Biochemist: The target is phosphomevalonate dehydratase small subunit-like domain-containing protein: MKSFKCHKISDGRSEGPAIISTDDVMFYLIDPKTGVVIEEGHSLEHKSISGKIMIFPSGKGSSVVQADGLFQLMKENSQPKGMIVEHPETVLVTSAILFEIPMVSQVEPEFYQTVKEGDTVIIDADHETVTIMD

The starting nanobody is: QVQLQESGGGSVQAGGSLRLSCVASGSISDFYEIDWYRQAPGKQRELVAGILSSGILFYGDFVKGRFTISRDNAKNTVYLQMDSLKPEDTAVYYCAAYPSYSSTADDAYWGHGTQVTVSS

Predicted structure:
Amino acid sequence: MKSFKCHKISDGRSEGPAIISTDDVMFYLIDPKTGVVIEEGHSLEHKSISGKIMIFPSGKGSSVVQADGLFQLMKENSQPKGMIVEHPETVLVTSAILFEIPMVSQVEPEFYQTVKEGDTVIIDADHETVTIMD
Amino acid sequence: QVQLQESGGGSVQAGGSLRLSCVASGSISDFYEIDWYRQAPGKQRELVAGILSSGILFYGDFVKGRFTISRDNAKNTVYLQMDSLKPEDTAVYYCAAYPSYSSTADDAYWGHGTQVTVSS
Repeated sequence: MKSFKCHKISDGRSEGPAIISTDDVMFYLIDPKTGVVIEEGHSLEHKSISGKIMIFPSGKGSSVVQADGLFQLMKENSQPKGMIVEHPETVLVTSAILFEIPMVSQVEPEFYQTVKEGDTVIIDADHETVTIMD
Repeated sequence: QVQLQESGGGSVQAGGSLRLSCVASGSISDFYEIDWYRQAPGKQRELVAGILSSGILFYGDFVKGRFTISRDNAKNTVYLQMDSLKPEDTAVYYCAAYPSYSSTADDAYWGHGTQVTVSS
């Protein structure tokens, strides 16, 4: 078990298996019924983000496709449980806050060198920590 | 000061096809995203299709493979090929160009729209 400092973007605490993207994420290209990424050539293509802690570089697409995309996931209860973002941007930040999905950024670099896909990760945005459980 | 002009709308019978064009006065490669929207009377505007500057394409759920978005940077034009049209596709179709990844609909440049009417 190891904890890392981070910066709060959207309040809350969440826990789940880590899923790690090397590519920016467009929520509109995630199938809301399954949470499966359908963007061709994406590092997460054919994988589900449903109920997971999503670790990714940033969002992409206009506010319409990001906010509506995330809203559609919320309607089907397939959204990520929490988000760890390297390069937050205005549309992504606003969407996470609006839909009350815990989000943090600026996690210590050692976190990214330690975390592995499938690890149990705890976001505690309110206390600005991220914990890897193993 | 970008202006967008849609064309190619019209009336067609169910099962027919139309090709919409959106011509920009500036270079379409300068935009982060270019989308097609539609709005029927009394309904909210809804996303039909979009293309990012990277070439990534996306479509509204109702499209179900019937429409194809594409662009021709040399002609500063984005196209929407609409096949297997249904009466439910009757709407005014708009193109919108977003100058940056953080743009909202209020920040986008909008065309004046082109009417598509699909009769049964």

Structural biologist: The structures and binding effects we discuss are all predictions, so experiments might show something different.

Biochemist: Numbering each chain sequentially, what does changing the binder's phenylalanine 58 to tyrosine do?

Structural biologist: The predicted effect is strongly negative. Phe58, in CDR2, rests against the target's Met26, Tyr28, Leu29 and Val65. Tyrosine adds a hydroxyl that may be costly to bury in this hydrophobic patch, although the variant has no reliable pose to confirm that.

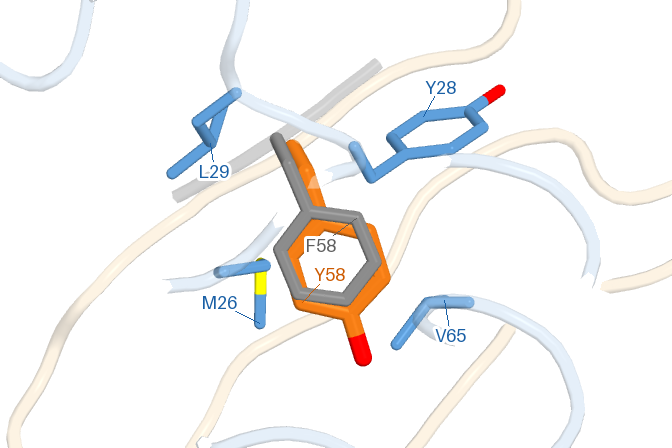
Phenylalanine 58 to tyrosine, with the old side chain gray, the new one orange, and target Met26, Tyr28, Leu29 and Val65 blue. Here and below, any dashes link polar atoms that lie close in one sampled model; the description keeps to bonds found in a majority of the models.

Biochemist: What about leucine 52 to threonine, also in CDR2?

Structural biologist: The modelled interaction gets much weaker. Leu52 lies against target Met26, and the shorter, more polar threonine probably covers it poorly. Where this variant would sit is uncertain.

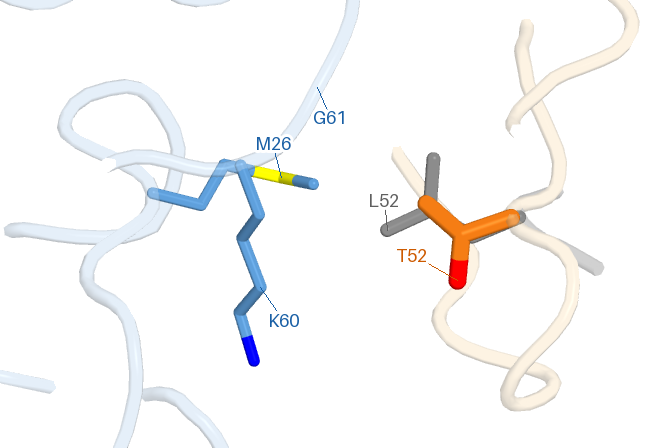
Leucine 52 to threonine, with target Met26, Lys60 and Gly61.

Biochemist: And glutamate 33 to aspartate with isoleucine 56 to glutamate?

Structural biologist: The modelled interface deteriorates sharply, leaving no dependable pose. Glu33, in CDR1, hydrogen-bonds to both the backbone and side chain of target Ser62, while Ile56, in CDR2, leans on target Lys60. Aspartate may be too short for those bonds, but either mutation could be responsible.

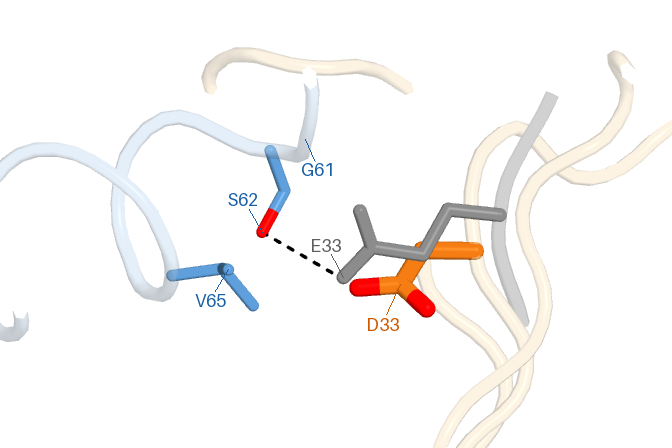
Glutamate 33 to aspartate, with target Gly61, Ser62 and Val65.

Biochemist: How does phenylalanine 58 to methionine fare with serine 102 to glutamate?

Structural biologist: The predicted effect is large and negative, and the new contacts are unclear. Methionine takes the aromatic ring away from the hydrophobic patch. Glutamate adds charge in CDR3, where Ser102 only grazes target Val91. Their effects can't be separated here.

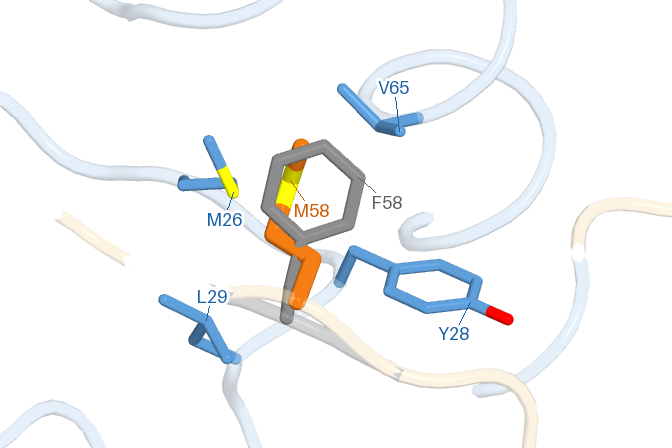
Phenylalanine 58 to methionine, overlaid on the earlier pose with target Met26, Tyr28, Leu29 and Val65.

Biochemist: The next step pairs isoleucine 56 to tyrosine with tyrosine 59 to alanine.

Structural biologist: The modelled interaction becomes far weaker, with no trustworthy placement. A ring at 56 might crowd target Lys60. The binder's Tyr59 only brushes target Tyr28, but losing its bulk could unsettle CDR2.

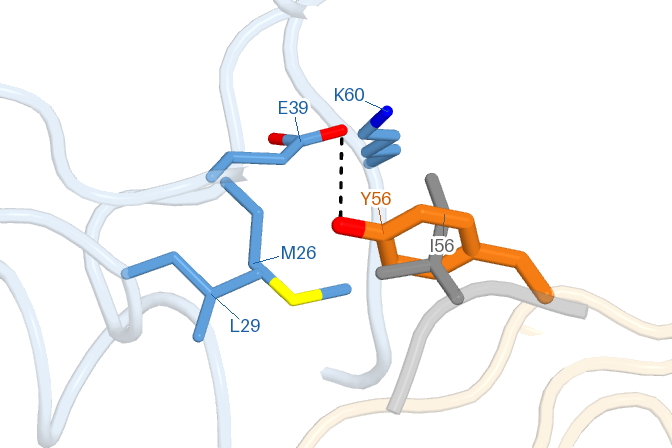
Isoleucine 56 to tyrosine, with target Met26, Leu29, Glu39 and Lys60.

Biochemist: What about glutamate 33 to histidine with tyrosine 59 to methionine?

Structural biologist: The modelled interface deteriorates badly. Histidine may not reproduce the carboxylate's bonds to target Ser62, and methionine replaces the ring near target Tyr28. With two mutations and no clear pose, the cause stays open. The starting sequence remains the working design.

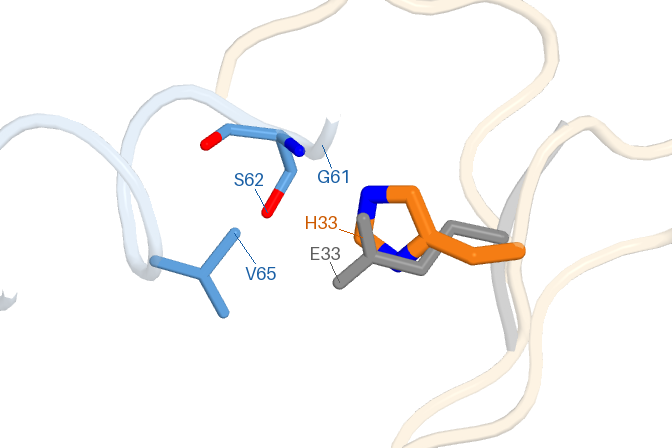
Glutamate 33 to histidine, overlaid on the earlier pose with target Gly61, Ser62 and Val65.

Biochemist: In CDR3, what comes of tyrosine 101 to aspartate with threonine 104 to glycine?

Structural biologist: The predicted effect is about neutral, so the pair isn't kept. Tyr101 rests on target Glu89, whereas Asp101 has no lasting partner. Thr104 grazes target Ser63, while Gly104, in a different binding pose, skims target Gly59, Lys60, Gly61, Gln66 and Glu89.

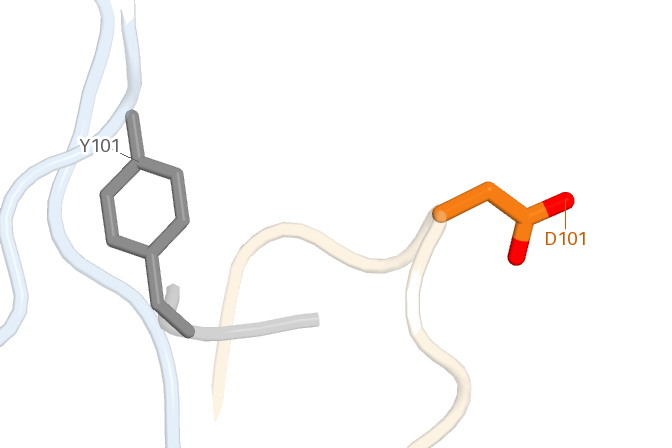
Tyrosine 101 to aspartate, with the old binder overlaid on the new pose.

Biochemist: Suppose tyrosine 101 to aspartate comes with serine 100 to arginine instead.

Structural biologist: The modelled interface improves, and both mutations enter the working design. Position 100 has no steady target contact before or after, and 101 loses target Glu89. Elsewhere, the binder's Asp106 gains a hydrogen bond to target Ser63 as its Ser103 loses a backbone bond there, and framework Leu47 picks up target Val65. The benefit may be indirect, through a rearranged CDR3, and neither mutation can take sole credit.

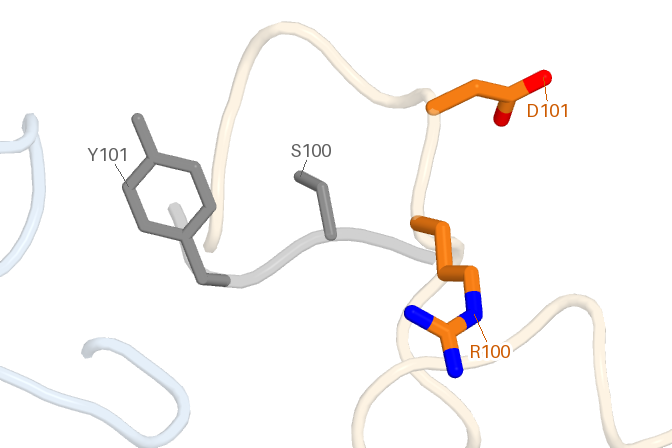
Tyrosine 101 to aspartate and serine 100 to arginine, with the old binder overlaid on the new pose.

Biochemist: What follows from isoleucine 56 to threonine with proline 99 to arginine?

Structural biologist: The modelled interaction gets stronger, and both are carried forward. Where Ile56 simply leaned on target Lys60, Thr56 hydrogen-bonds to it and touches target Glu39, so a small hydroxyl side chain seems to suit this charged spot. Position 99 has no stable target contact either way, but removing proline could free CDR3.

The binder's Arg100 now forms a salt bridge with target Glu89, and Asp106 adds contact with target Ser62 and a bond to the Ser63 backbone. Leu47 lets go of target Val65. Either mutation could drive the gain.

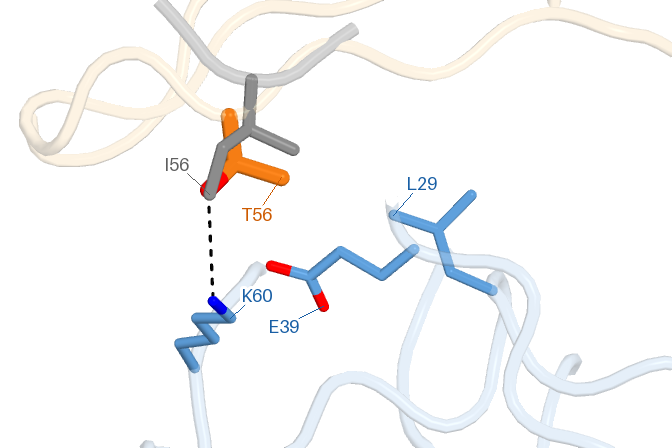
Isoleucine 56 to threonine, with target Leu29, Glu39 and Lys60.

Biochemist: How about tyrosine 32 to threonine with phenylalanine 58 to methionine?

Structural biologist: The predicted effect is negative. Tyr32, in CDR1, covers target Gly61 and Ser62, and threonine keeps neither contact. Met58 reaches the same hydrophobic residues as Phe58. That makes the lost tyrosine a plausible cause, though methionine may also fit less snugly.

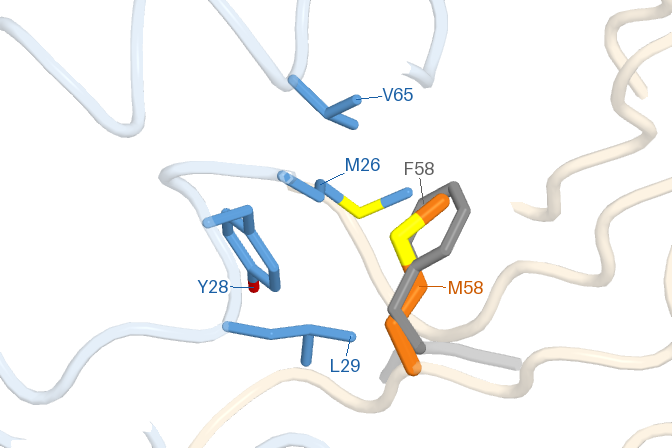
Phenylalanine 58 to methionine, with target Met26, Tyr28, Leu29 and Val65.

Biochemist: And aspartate 35 to histidine with phenylalanine 58 to methionine?

Structural biologist: Here the modelled interface deteriorates severely, and no convincing pose emerges. Asp35, in CDR1, lightly touches target Ser62. Since Met58 still reached the hydrophobic patch in the previous step, I suspect the bulkier histidine, or the combination.

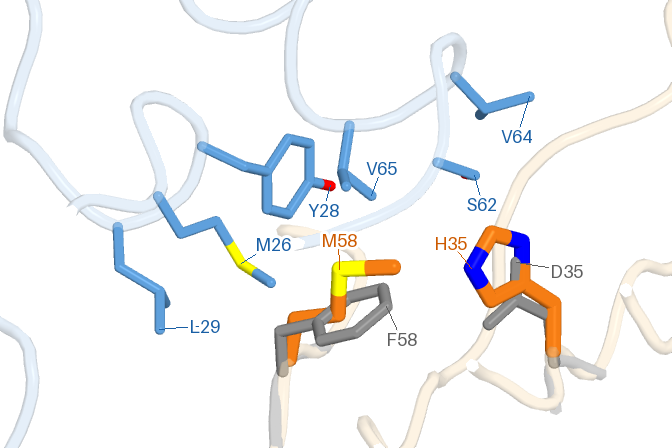
Phenylalanine 58 to methionine and aspartate 35 to histidine, overlaid on the earlier pose with target Met26, Tyr28, Leu29, Ser62, Val64 and Val65.

Biochemist: What does aspartate 106 to histidine do alone?

Structural biologist: It makes the modelled interaction much weaker. Asp106, in CDR3, sits against target Ser62 and hydrogen-bonds to the backbone and side chain of Ser63. A compact carboxylate can accept both bonds, which a histidine ring probably can't manage here. The variant can't be placed reliably.

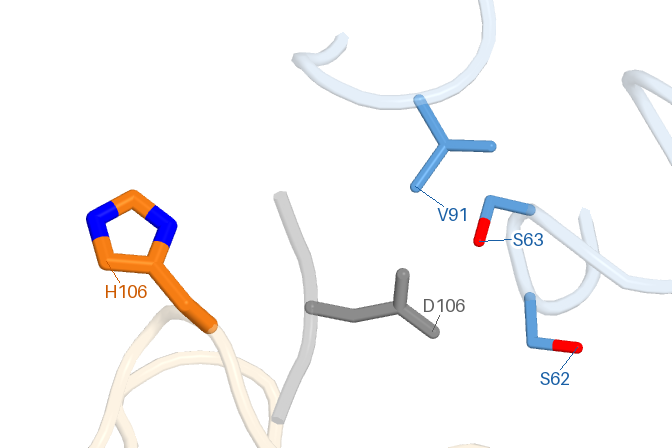
Aspartate 106 to histidine, overlaid on the earlier pose with target Ser62, Ser63 and Val91.

Biochemist: What about glutamate 33 to methionine with threonine 56 to phenylalanine?

Structural biologist: The predicted effect is heavily negative, with the pose unresolved. Both mutations remove hydrogen-bonding groups, the one Glu33 offers target Ser62 and the one Thr56 offers target Lys60. Either loss could leave a polar partner unsatisfied.

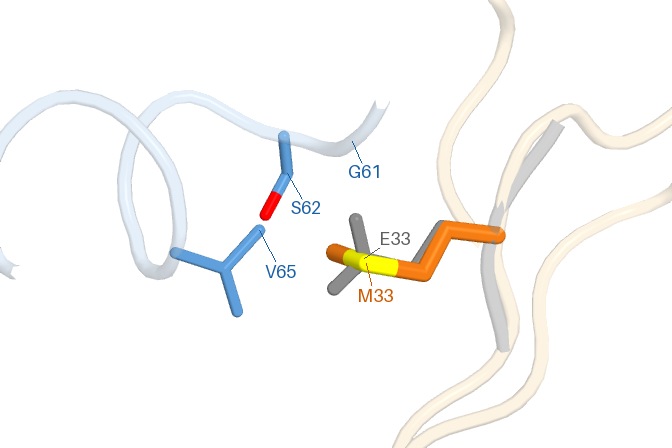
Glutamate 33 to methionine, overlaid on the earlier pose with target Gly61, Ser62 and Val65.

Biochemist: And tyrosine 59 to phenylalanine?

Structural biologist: The modelled interaction is essentially unchanged, and the working design keeps tyrosine. A glancing contact with target Tyr28 becomes a hydrogen bond from the Phe59 backbone. That bond needs no particular side chain, and the hydroxyl appears dispensable.

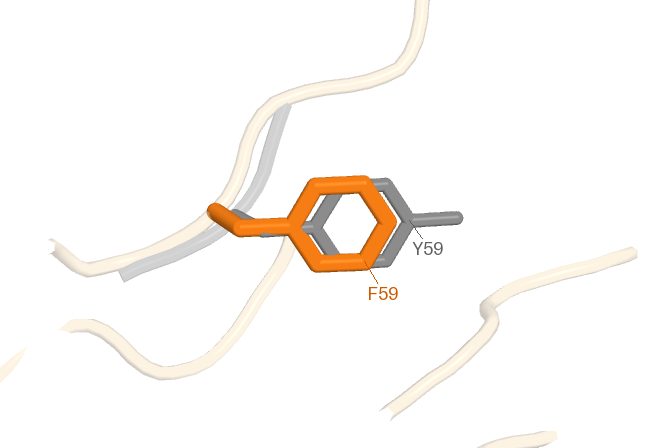
Tyrosine 59 to phenylalanine, with no target residue near enough to be drawn.

Biochemist: How does threonine 56 to asparagine compare?

Structural biologist: The modelled interface deteriorates. Asn56 keeps target Glu39 and reaches Leu29, but trades the bond to target Lys60 for one to the Glu40 backbone. The pose shifts, parting the binder's Tyr32, Leu52 and Arg100 from target Ser62, Lys60 and Glu89, respectively. Those losses, including the salt bridge, probably outweigh the local gains.

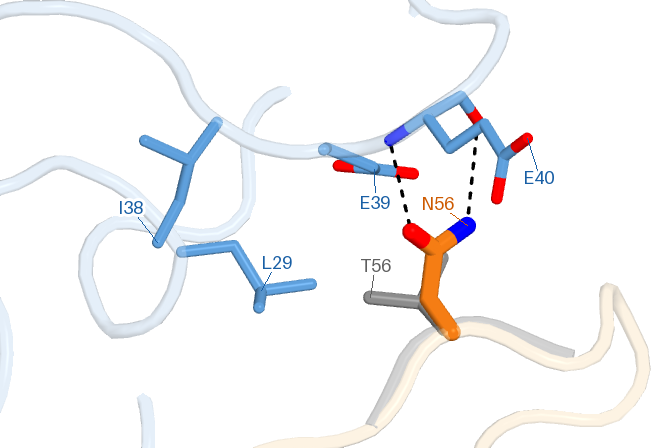
Threonine 56 to asparagine, with the old binder overlaid on the new pose beside target Leu29, Ile38, Glu39 and Glu40.

Biochemist: What happens with threonine 104 to glycine by itself?

Structural biologist: The predicted effect is positive, and Gly104 joins the working design. Thr104 just brushes target Thr90, and glycine only skims Thr90 and Val91. Its neighbours gain more: Arg100 meets target Val91, the Ser103 backbone bonds to target Thr90, and Asp106 settles against target Ser63. Glycine's flexibility may let CDR3 fit closer. It was part of a neutral pair earlier, so its value may depend on the surrounding loop.

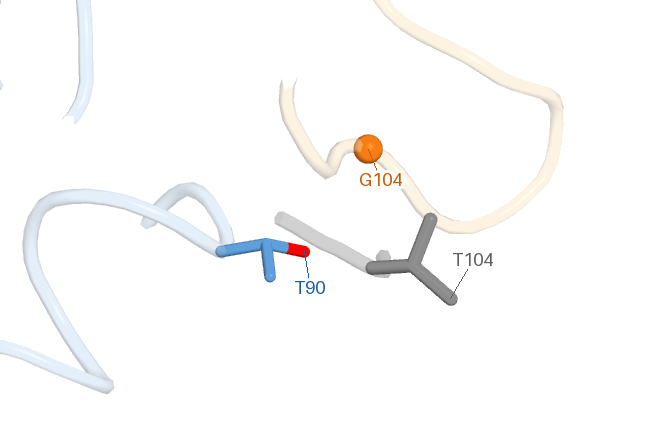
Threonine 104 to glycine, with the old binder overlaid on the new pose beside target Thr90.

Biochemist: And phenylalanine 58 to tyrosine with aspartate 106 to histidine?

Structural biologist: The modelled interaction gets far weaker, with no credible pose. Each mutation was already very damaging alone. Together they presumably disturb both the packing around target Met26 and the hydrogen bonds to target Ser63.

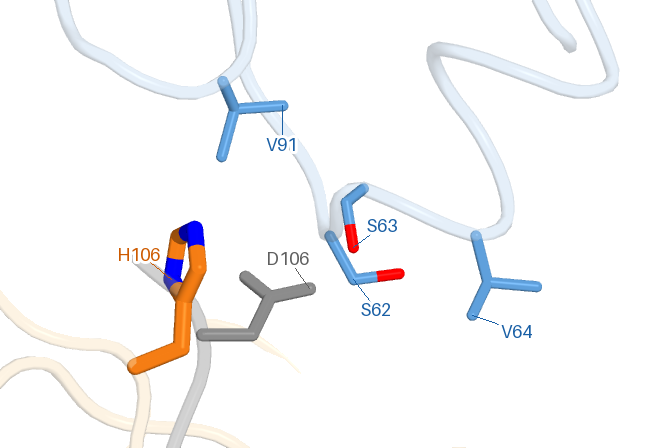
Aspartate 106 to histidine, overlaid on the earlier pose with target Ser62, Ser63, Val64 and Val91.

Biochemist: Which design comes out best overall?

Structural biologist: The one carrying isoleucine 56 to threonine, proline 99 to arginine, serine 100 to arginine, tyrosine 101 to aspartate and threonine 104 to glycine. Its modelled interface is greatly improved over the start and confidently predicted.

Its sequence is: QVQLQESGGGSVQAGGSLRLSCVASGSISDFYEIDWYRQAPGKQRELVAGILSSGTLFYGDFVKGRFTISRDNAKNTVYLQMDSLKPEDTAVYYCAAYRRDSSGADDAYWGHGTQVTVSS

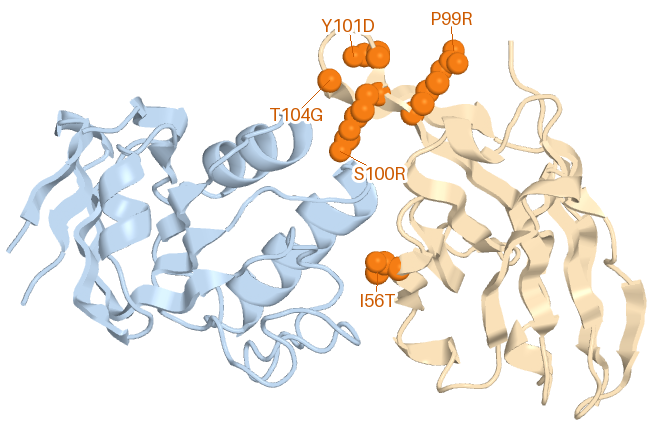
The whole complex, with the target pale blue, the binder pale orange and side chains that differ from the start as orange spheres.

Biochemist: So what does this target want from a binder?

Structural biologist: The predictions favor hydrophobic side chains on the target's Met26, Tyr28, Leu29 and Val65 patch, with the binder's Phe58 flanked by Leu52 and Leu47. They also favor carboxylates at 33 and 106, hydrogen-bonding to target Ser62 and Ser63, with the binder's Tyr32 and Tyr98 packed alongside. The evidence for Asp106 is more direct, since Glu33 only changes in pairs.

Around that core, they favor a small polar Thr56, which ends up hydrogen-bonded to target Glu39. In CDR3 they favor glycine at 104 and an Arg100 that reaches target Glu89, Val91 and the Gly61 backbone.

They argue against adding a hydroxyl at 58, making 52 small and polar, or placing histidine at 106 or asparagine at 56. Less conclusively, they also discourage replacing the binder's Glu33, shrinking Tyr32 or enlarging Asp35.